Client: This site poses a mixed chemical problem. Greasy leucine, valine and phenylalanine side chains sit among small serines, alanines and glycines, with lysine and glutamate charges close by. A binder has to cover the grease, fit the small residues and answer the charges, all at once. The target is an anti-sigma factor antagonist from a Leptospiraceae bacterium.
Target sequence: MSDSSLSIQKQESGGVTIVKVAGKLDAKTAPGLNNELKGLIAVGKVKLVIDMSGVSYIASAGVGTLKANLVAAKKASGDLRLAGLTSEVRDVLDVLGFTKLFVVTPSVADAMNGL
Starting minibinder, 88 residues: MSAAEVEAEQLIAAAEEVLEKAKRYREEGRSGPEAEELRAEARFFFFQLLDFLESVGSDGSVDDRLYETLERLADDLLAFLKKAAREQ

Structure prediction before any mutation:
């Protein structure tokens, strides 16, 4: 039985959907986030900012979820941006070269600029 | 065995080969161009695994055991890449 948990909170601001995520983003929790993001894109909410400031850990499934939904948002003429990376998450994304793939900013407000 | 499950088995074999080389290179103290090529290979297969996992999803397109094995191997490749980056 998994002891991982993840909280997901959504809010709207100025045509942008902000998805605040907290906890561990791994094989047990990534499906829930994936379902939320796919659902948003399916109903046309394709300008997405993921507030990652509460994410303490990310595994390959979490990386996959972020990449898949970035691609989906981009295909729908939107974007998926990352804000507030913890050092652990930033290290993972840096190793994979993903910090050049996403728009990554220190804050949600910064990520919203240009959406 | 479905075509997707054949591809899954091929990806498993490729990822396991990279991880075995990573163990061998570490034991032999290899560095320089060979080690860089191995890290590039590891990144390549990591993304191949991620793309495959996304394309099949967890909806039963491949056997659950194969899906879980691919997820574990992706985590193993990521762990190798993180460890290699710290040793740079």
């Amino acid at each position: 039985m998994s002891d991982s948990s993840l909280s997901i909170q959504k809010q709207e601001s100025g045509g942008v959907t902000i998805v605040k995520v907290a906890g561990k983003l791994d094989a047990k929790t990534a499906p829930g986030l994936n379902n939320e993001l796919k659902g948003l894109i399916a109903v046309g909410k394709v300008k997405l900012v993921i507030d990652m400031s509460g994410v303490s850990y990310i595994a390959s499934a979490g990386v996959g979820t972020l990449k898949a939904n970035l691609v989906a948002a981009k295909k729908a003429s939107g974007d998926l941006r990352l804000a507030g990376l913890t050092s652990e998450v930033r290290d993972v994304l840096d190793v994979l070269g993903f910090t050049k793939l996403f728009v990554v900013t220190p804050s949600v407000a910064d990520a919203m600029n240009g959406l | 065995m479905s075509a997707a499950e054949v591809e899954a088995e091929q990806l498993i074999a490729a990822a396991e080969e990279v991880l075995e080389k990573a163990k061998r290179y570490r034991e032999e103290g290899r560095s320089g161009p060979e080690a860089e090529e191995l890290r590039a290979e590891a990144r390549f297969f990591f993304f191949q695994l991620l793309d495959f996992l996304e394309s099949v999803g967890s909806d039963g397109s491949v056997d659950d055991r194969l899906y879980e094995t691919l997820e574990r191997l992706a985590d193993d490749l990521l762990a190798f890449l993180k460890k290699a980056a710290r040793e740079q």

Consultant: The binder meets the target with its helices 2 and 3. The target offers L96, V92, V95 and F98 as grease, S60, A61, G64 and A68 as small residues, and K67 and E88 as charges. The structures are computer models, and every gain, loss or null result we discuss is likewise a calculated estimate, not a measurement.

Client: Start with E to R at position 36 in helix 2, plus E to R at position 68 and E to Q at position 71 in helix 3. Stronger binder, weaker binder or no change?

Consultant: No change is predicted, so the starting design remains the incumbent. Binder residues 36 and 68 have no steady target contact before or after. E71 only grazes the target's A27, S60 and A61, and Q71 keeps just a light touch on S60. Replacements this far from the main contacts probably have little to disturb.

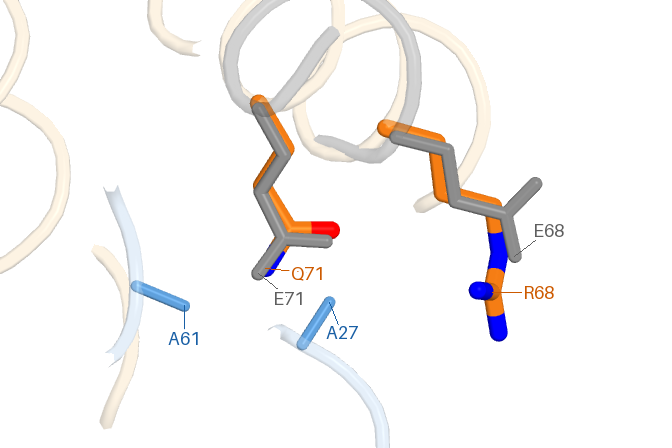
Close-up of E68R and E71Q in the binder, with target residues A27 and A61. Here and below, any dashes link polar atoms that lie close in one sampled model; the text counts only contacts that most of the models share.

Client: Next, D to L at position 51 in helix 2, with D to N at position 75 and K to Y at position 82 in helix 3. Does that leave binding intact?

Consultant: No, the model expects it to be badly impaired, and the incumbent stays. D51 forms a salt bridge with the target's K67, which L51 merely skims. K82 pairs with E88 and lies against V92; Y82 still reaches V92, and D91 too, but loses the charge pairing. N75 keeps D75's hydrogen bonds to S60. Two lost salt bridges are the likeliest reason, though the variant can't separate them.

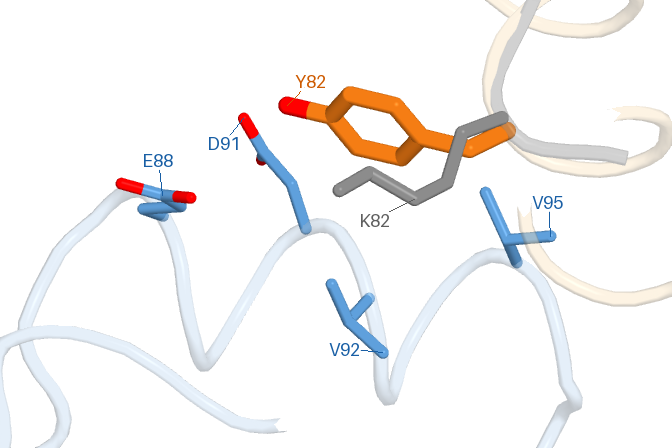
Close-up of K82Y in the binder, with target residues E88, D91, V92 and V95.

Client: Now F to V at position 47 and E to W at position 54, both in helix 2, with L to Y at position 81 in helix 3. Does this cost us anything in binding to the target?

Consultant: Yes, a large predicted loss; the incumbent is unchanged. Before, F47 covers L96 and F98, E54 rests on A68, and L81 lightly meets V95 and L96. Afterwards the model can't place the binder reliably, so there are no new contacts to read. All three replacements change side-chain size considerably, which may upset the fit, but none can be singled out.

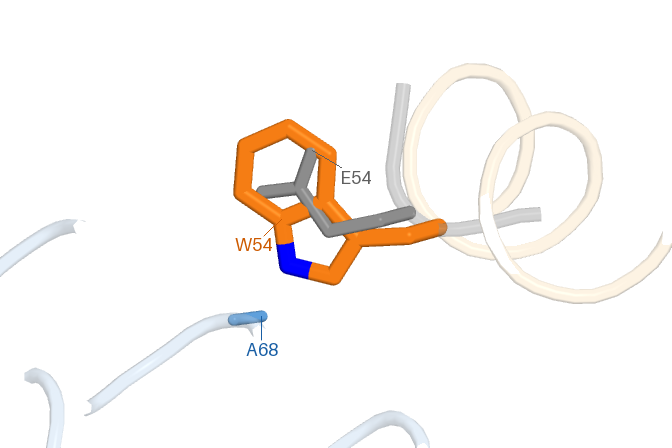
Close-up of E54W in the binder, with target residue A68.

Client: Three in helix 3: D to Y at position 75, L to M at position 78 and K to P at position 82. Could they weaken the interaction with the target?

Consultant: Yes, very markedly, by the predictions, and the incumbent holds its place. D75 hydrogen-bonds to S60, both side chain and backbone; L78 nestles against V92 and L96; K82 pairs with E88 and touches V92. None of these contacts can be confirmed in the variant, whose placement is unreliable. Proline tends to disrupt a helix, so P82 is a plausible culprit, but Y75 and M78 arrive with it.

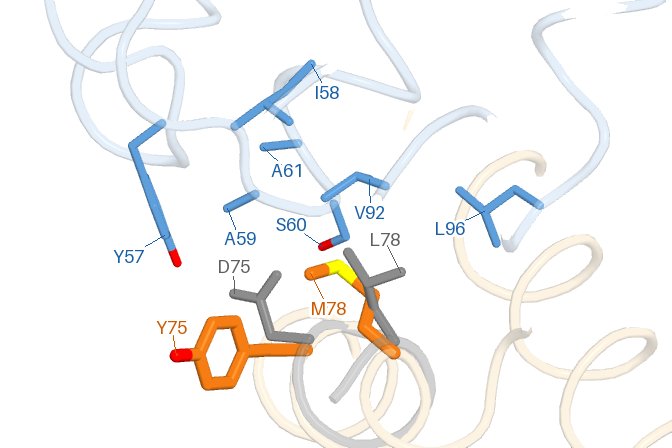
Close-up of D75Y and L78M, the variant laid onto the earlier design's pose, with target residues Y57, I58, A59, S60, A61, V92 and L96.

Client: Claim: L to I at position 50 in helix 2, with D to P at position 64 and K to R at position 82 in helix 3, gives a better binder than the incumbent. Agree or disagree?

Consultant: Agree; it is predicted to bind better, and it becomes the new incumbent. L50 sits against S60 and G64, while I50 sits against V63 and G64. R82 preserves both the E88 salt bridge and the V92 contact, as expected when one positive charge replaces another. Position 64 meets nothing on the target in either version. Nearby, the binder's R43 now reaches L96 and F46 adds V63. The gain belongs to the set, not to any one replacement.

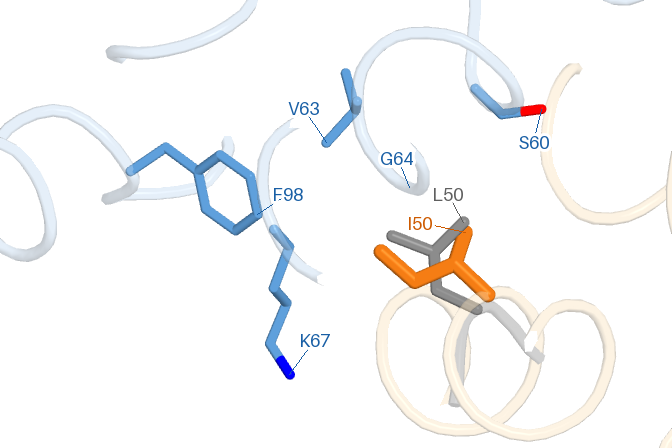
Close-up of L50I in the binder, with target residues S60, V63, G64, K67 and F98.

Client: On that background, F to Y at position 46 and E to T at position 54 in helix 2, with L to R at position 78 in helix 3. Which bin: stronger, weaker or unchanged?

Consultant: Weaker, by a wide predicted margin, so the incumbent stays. F46 covers S60, V63 and L96; E54 pairs with K38 and rests on A68; L78 covers V92 and L96. The variant has no dependable placement, so its contacts are unknown. Putting a charged arginine where leucine meets grease is a likely problem, but the other two replacements may contribute.

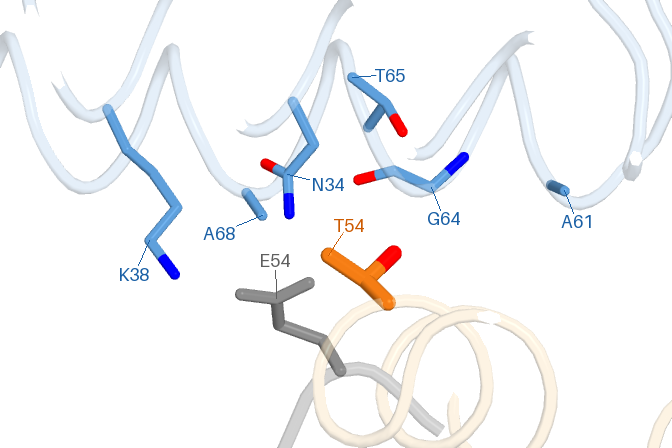
Close-up of E54T in the binder, with target residues N34, K38, A61, G64, T65 and A68.

Client: Then F to Q at position 47 and E to D at position 54 in helix 2, and L to K at position 81 in helix 3. Is binding left intact?

Consultant: No, it is predicted to be severely impaired, and the incumbent stands. F47 lies against the target's K67 and F98; Q47 keeps only F98. D54 still rests on A68 but loses E54's salt bridge with K38. K81 sits against V95, where L81 only grazed V95 and L96, and the binder's I50 picks up F98. Those modest shifts don't explain so large a drop.

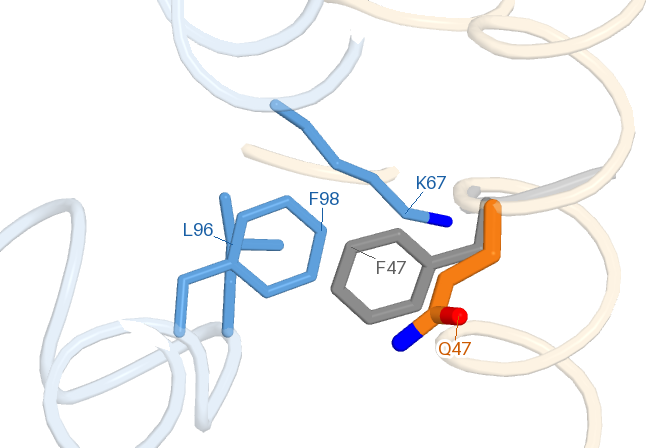
Close-up of F47Q in the binder, with target residues K67, L96 and F98.

Client: What about F to I at position 47 in helix 2, with L to Y at position 81 and A to L at position 85 in helix 3? Any cost?

Consultant: Yes, a heavy one in the predictions; we keep the incumbent. I47 holds F98 but gives up K67. Y81 rests on V95, and L85 reaches D91 and V95 where A85 only brushed V95. Elsewhere, I50 gains F98, R82 gains Y57, and L78 trades L96 for A59. More contacts evidently don't guarantee a better prediction. The bulkier residues at 81 and 85 may shift the fit, but that is only a guess.

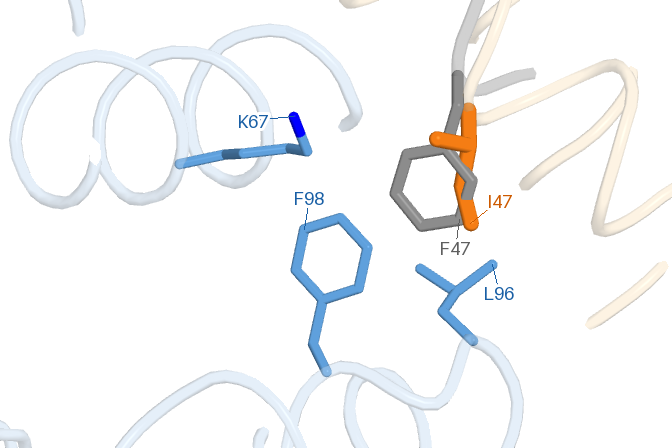
Close-up of F47I in the binder, with target residues K67, L96 and F98.

Client: Could E to I at position 54 in helix 2, with D to E at position 75 and A to V at position 85 in helix 3, weaken the interaction?

Consultant: Yes, it likely does, plainly though not drastically in the model, and the incumbent remains. I54 swaps the K38 salt bridge and A68 contact for G64. E75 retains both hydrogen bonds to S60, V85 settles on V95, and I50 gains S60. Losing a charge partner for K38 fits the decline, but the trio is untested separately.

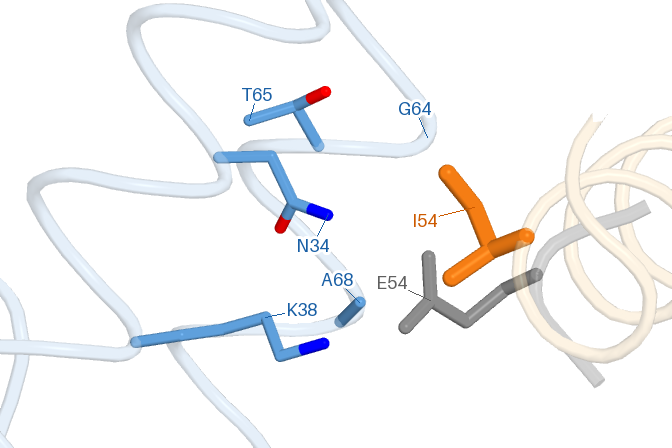
Close-up of E54I in the binder, with target residues N34, K38, G64, T65 and A68.

Client: Claim: E to D at position 71, A to S at position 74 and D to A at position 75, all in helix 3, improve on the incumbent. Agree?

Consultant: Disagree; the variant is predicted to bind worse, so nothing carries forward. D75's hydrogen bonds to S60's side chain and backbone vanish, since alanine's side chain can't make them, and A75 only brushes S60. S74 does hydrogen-bond to S60, but that apparently doesn't compensate. D71 keeps E71's faint touch on A27 and S60, and R82 also reaches V95.

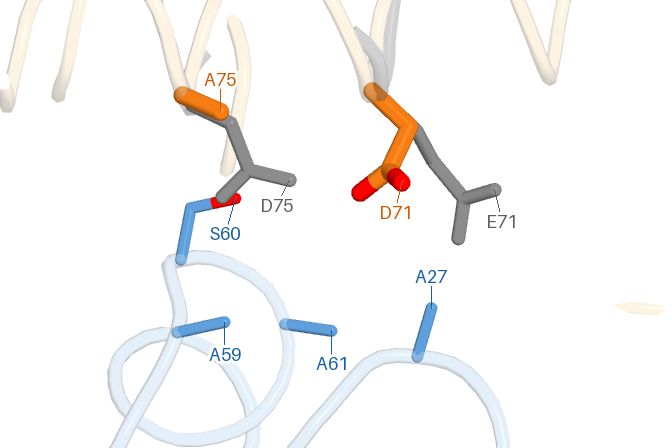
Close-up of E71D and D75A in the binder, with target residues A27, A59, S60 and A61.

Client: Sort this helix 2 set: Q to K at position 48, I to L at position 50 and F to V at position 52.

Consultant: Weaker binder, by a plain predicted margin; the incumbent stays. L50 returns to S60 and gives up I50's contacts with V63 and G64. Residues 48 and 52 have no steady target contact in either version, yet E54 loses its salt bridge with K38. Isoleucine's shape probably suits position 50 better, although the companions prevent a clean verdict.

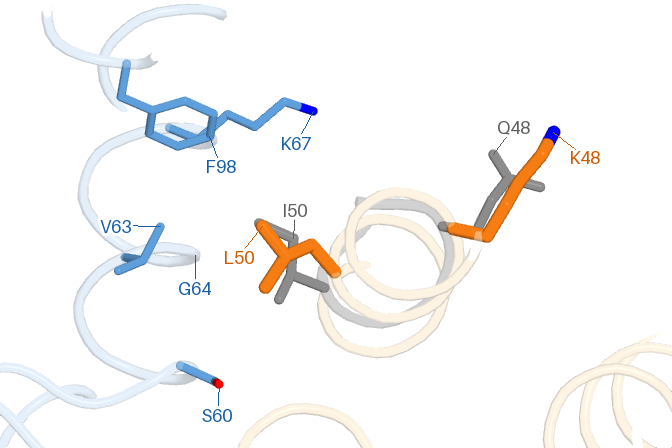
Close-up of Q48K and I50L in the binder, with target residues S60, V63, G64, K67 and F98.

Client: Does binding survive F to T at position 46 and F to L at position 47 in helix 2, with L to W at position 78 in helix 3?

Consultant: No, the model predicts a severe loss, and we retain the incumbent. F46 covers S60, V63 and L96, F47 meets K67 and F98, and L78 meets V92 and L96. With all three replaced, the binder has no trustworthy placement. Small, polar T46 is a poor substitute for phenylalanine against grease, which may be part of the reason.

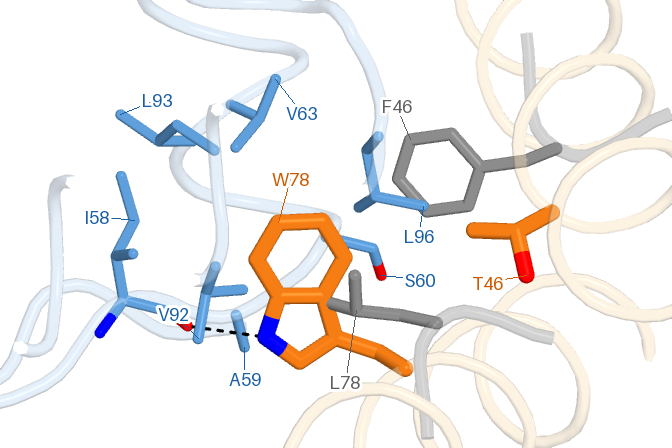
Close-up of F46T and L78W in the binder, with target residues I58, A59, S60, V63, V92, L93 and L96.

Client: And F to L at position 47 in helix 2, with E to D at position 71 and L to A at position 78 in helix 3? What does that cost?

Consultant: A great deal of predicted binding, so the incumbent is untouched. A78 still meets L96 but no longer reaches V92, as its smaller size would suggest. L47 keeps F98 and loses K67, while D71 loses E71's light touch. F46 trades V63 for F98, and I50 gains F98. The replacements can't be ranked by blame.

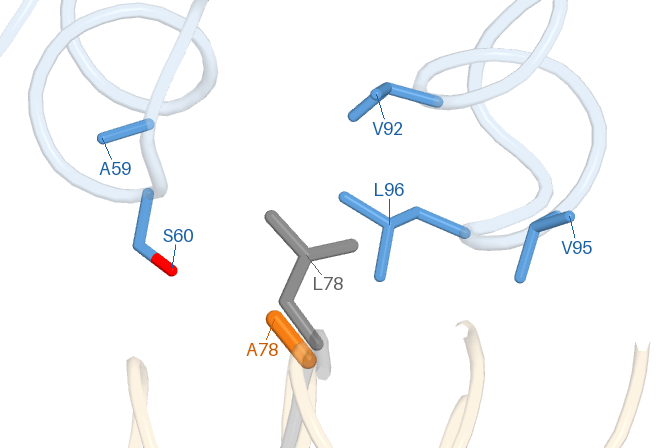
Close-up of L78A in the binder, with target residues A59, S60, V92, V95 and L96.

Client: Could M to S at position 1, in the leading loop, F to N at position 47 in helix 2 and E to Q at position 71 in helix 3 weaken the interaction?

Consultant: Unlikely; the model expects a plain strengthening, and this variant becomes the incumbent. N47 hydrogen-bonds to K67 and still lies against F98, so a polar residue serves both neighbors. Q71 lightly touches A27, S60 and A61, residue 1 meets nothing steadily, and F46 and I50 both gain F98. N47 brings the clearest new contact, but it isn't tested alone.

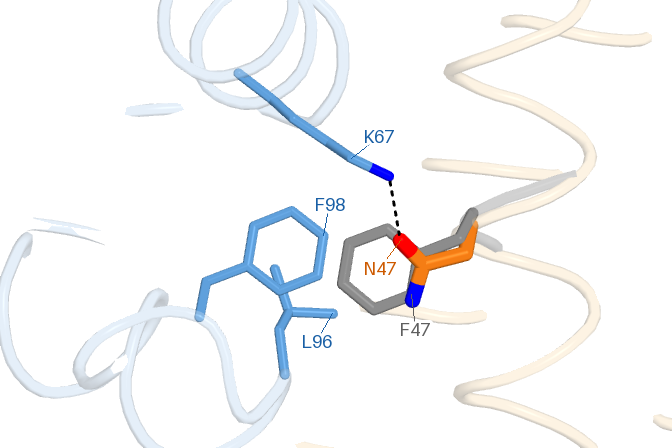
Close-up of F47N in the binder, with target residues K67, L96 and F98.

Client: Claim: E to R at position 37, R to L at position 43 and E to D at position 54, all in helix 2, beat this incumbent. Agree or disagree?

Consultant: Disagree; predicted binding is about equal, and the incumbent stays. L43 still meets L96, D54 still meets A68, and position 37 is clear of the target throughout. F46 and N47 lose F98, and L81 loses V95, yet the estimate barely moves. The preserved contacts at 43 and 54 may be enough.

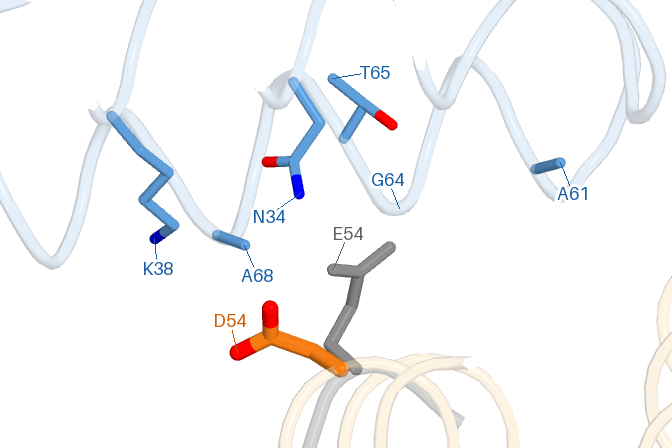
Close-up of E54D in the binder, with target residues N34, K38, A61, G64, T65 and A68.

Client: Which bin for R to I at position 43 and F to S at position 46 in helix 2, with D to T at position 75 in helix 3?

Consultant: Weaker, with a large predicted drop; the incumbent is kept. F46 covers S60, V63, L96 and F98, whereas S46 only skims L96. T75 loses both hydrogen bonds to S60, and I43 touches V95 and L96 lightly. N47 loses its K67 hydrogen bond; I50 swaps G64 for S60 and L96; E54 gains a hydrogen bond to N34. Losing phenylalanine's greasy bulk probably matters, alongside the lost hydrogen bonds.

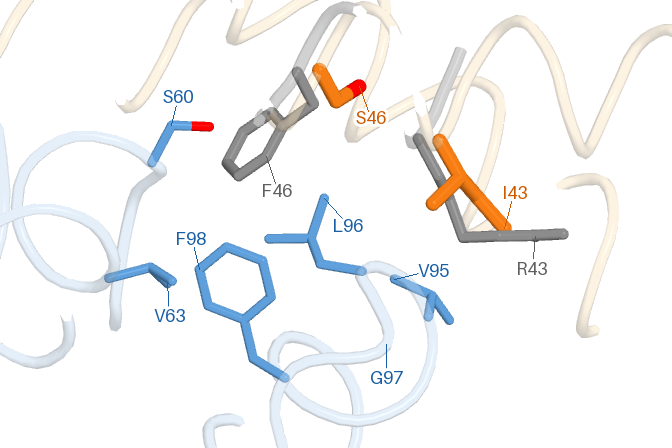
Close-up of R43I and F46S in the binder, with target residues S60, V63, V95, L96, G97 and F98.

Client: So which design comes out on top, and what does this target want from a binder?

Consultant: The best is the current incumbent, carrying S1, N47, I50, P64, Q71 and R82. It is predicted to be far better than the start, with a confidently modelled interface; whether it really binds is unknown.
Final design: SSAAEVEAEQLIAAAEEVLEKAKRYREEGRSGPEAEELRAEARFFFNQLIDFLESVGSDGSVDPRLYETLQRLADDLLAFLRKAAREQ

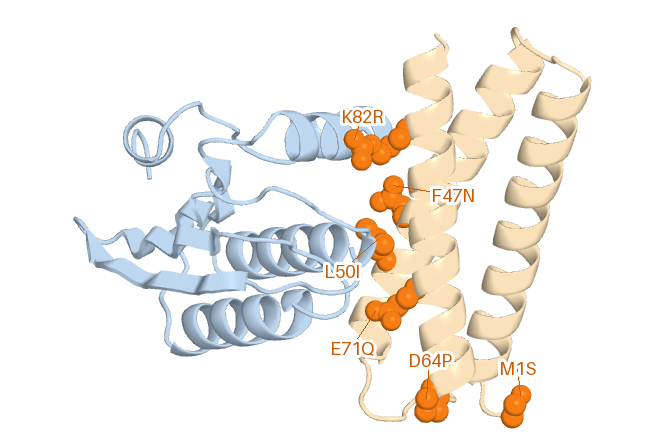
The whole final complex, with the target in pale blue, the binder in pale orange and the side chains that differ from the start as orange spheres.

Consultant: The predictions favor a greasy core on the binder: F46 over S60, V63, L96 and F98, and L78 over V92 and L96. Every replacement tried at either position falls in a much weaker variant, always with companions. Position 50 favors isoleucine over leucine, in sets tested both ways.

Around that core, they favor polar and charged partners. Keep an acid at 51 for K67 and a positive residue at 82 for E88. Keep D75 for S60: asparagine and glutamate preserve its hydrogen bonds, but only within weaker variants. At 47, asparagine is favored because it meets both K67 and F98; glutamine, also polar, loses K67, so polarity alone isn't the answer. Position 54 tolerates glutamate or aspartate against A68, at least in the final background.

Avoid proline at 82, charge at 78 and small polar residues at 46. Be wary of bulk at 81 and 85. Positions 36, 37 and 68 look more forgiving, having no steady contact to lose. Because replacements were always tested in groups, treat each of these as a lead to test singly, not a settled rule.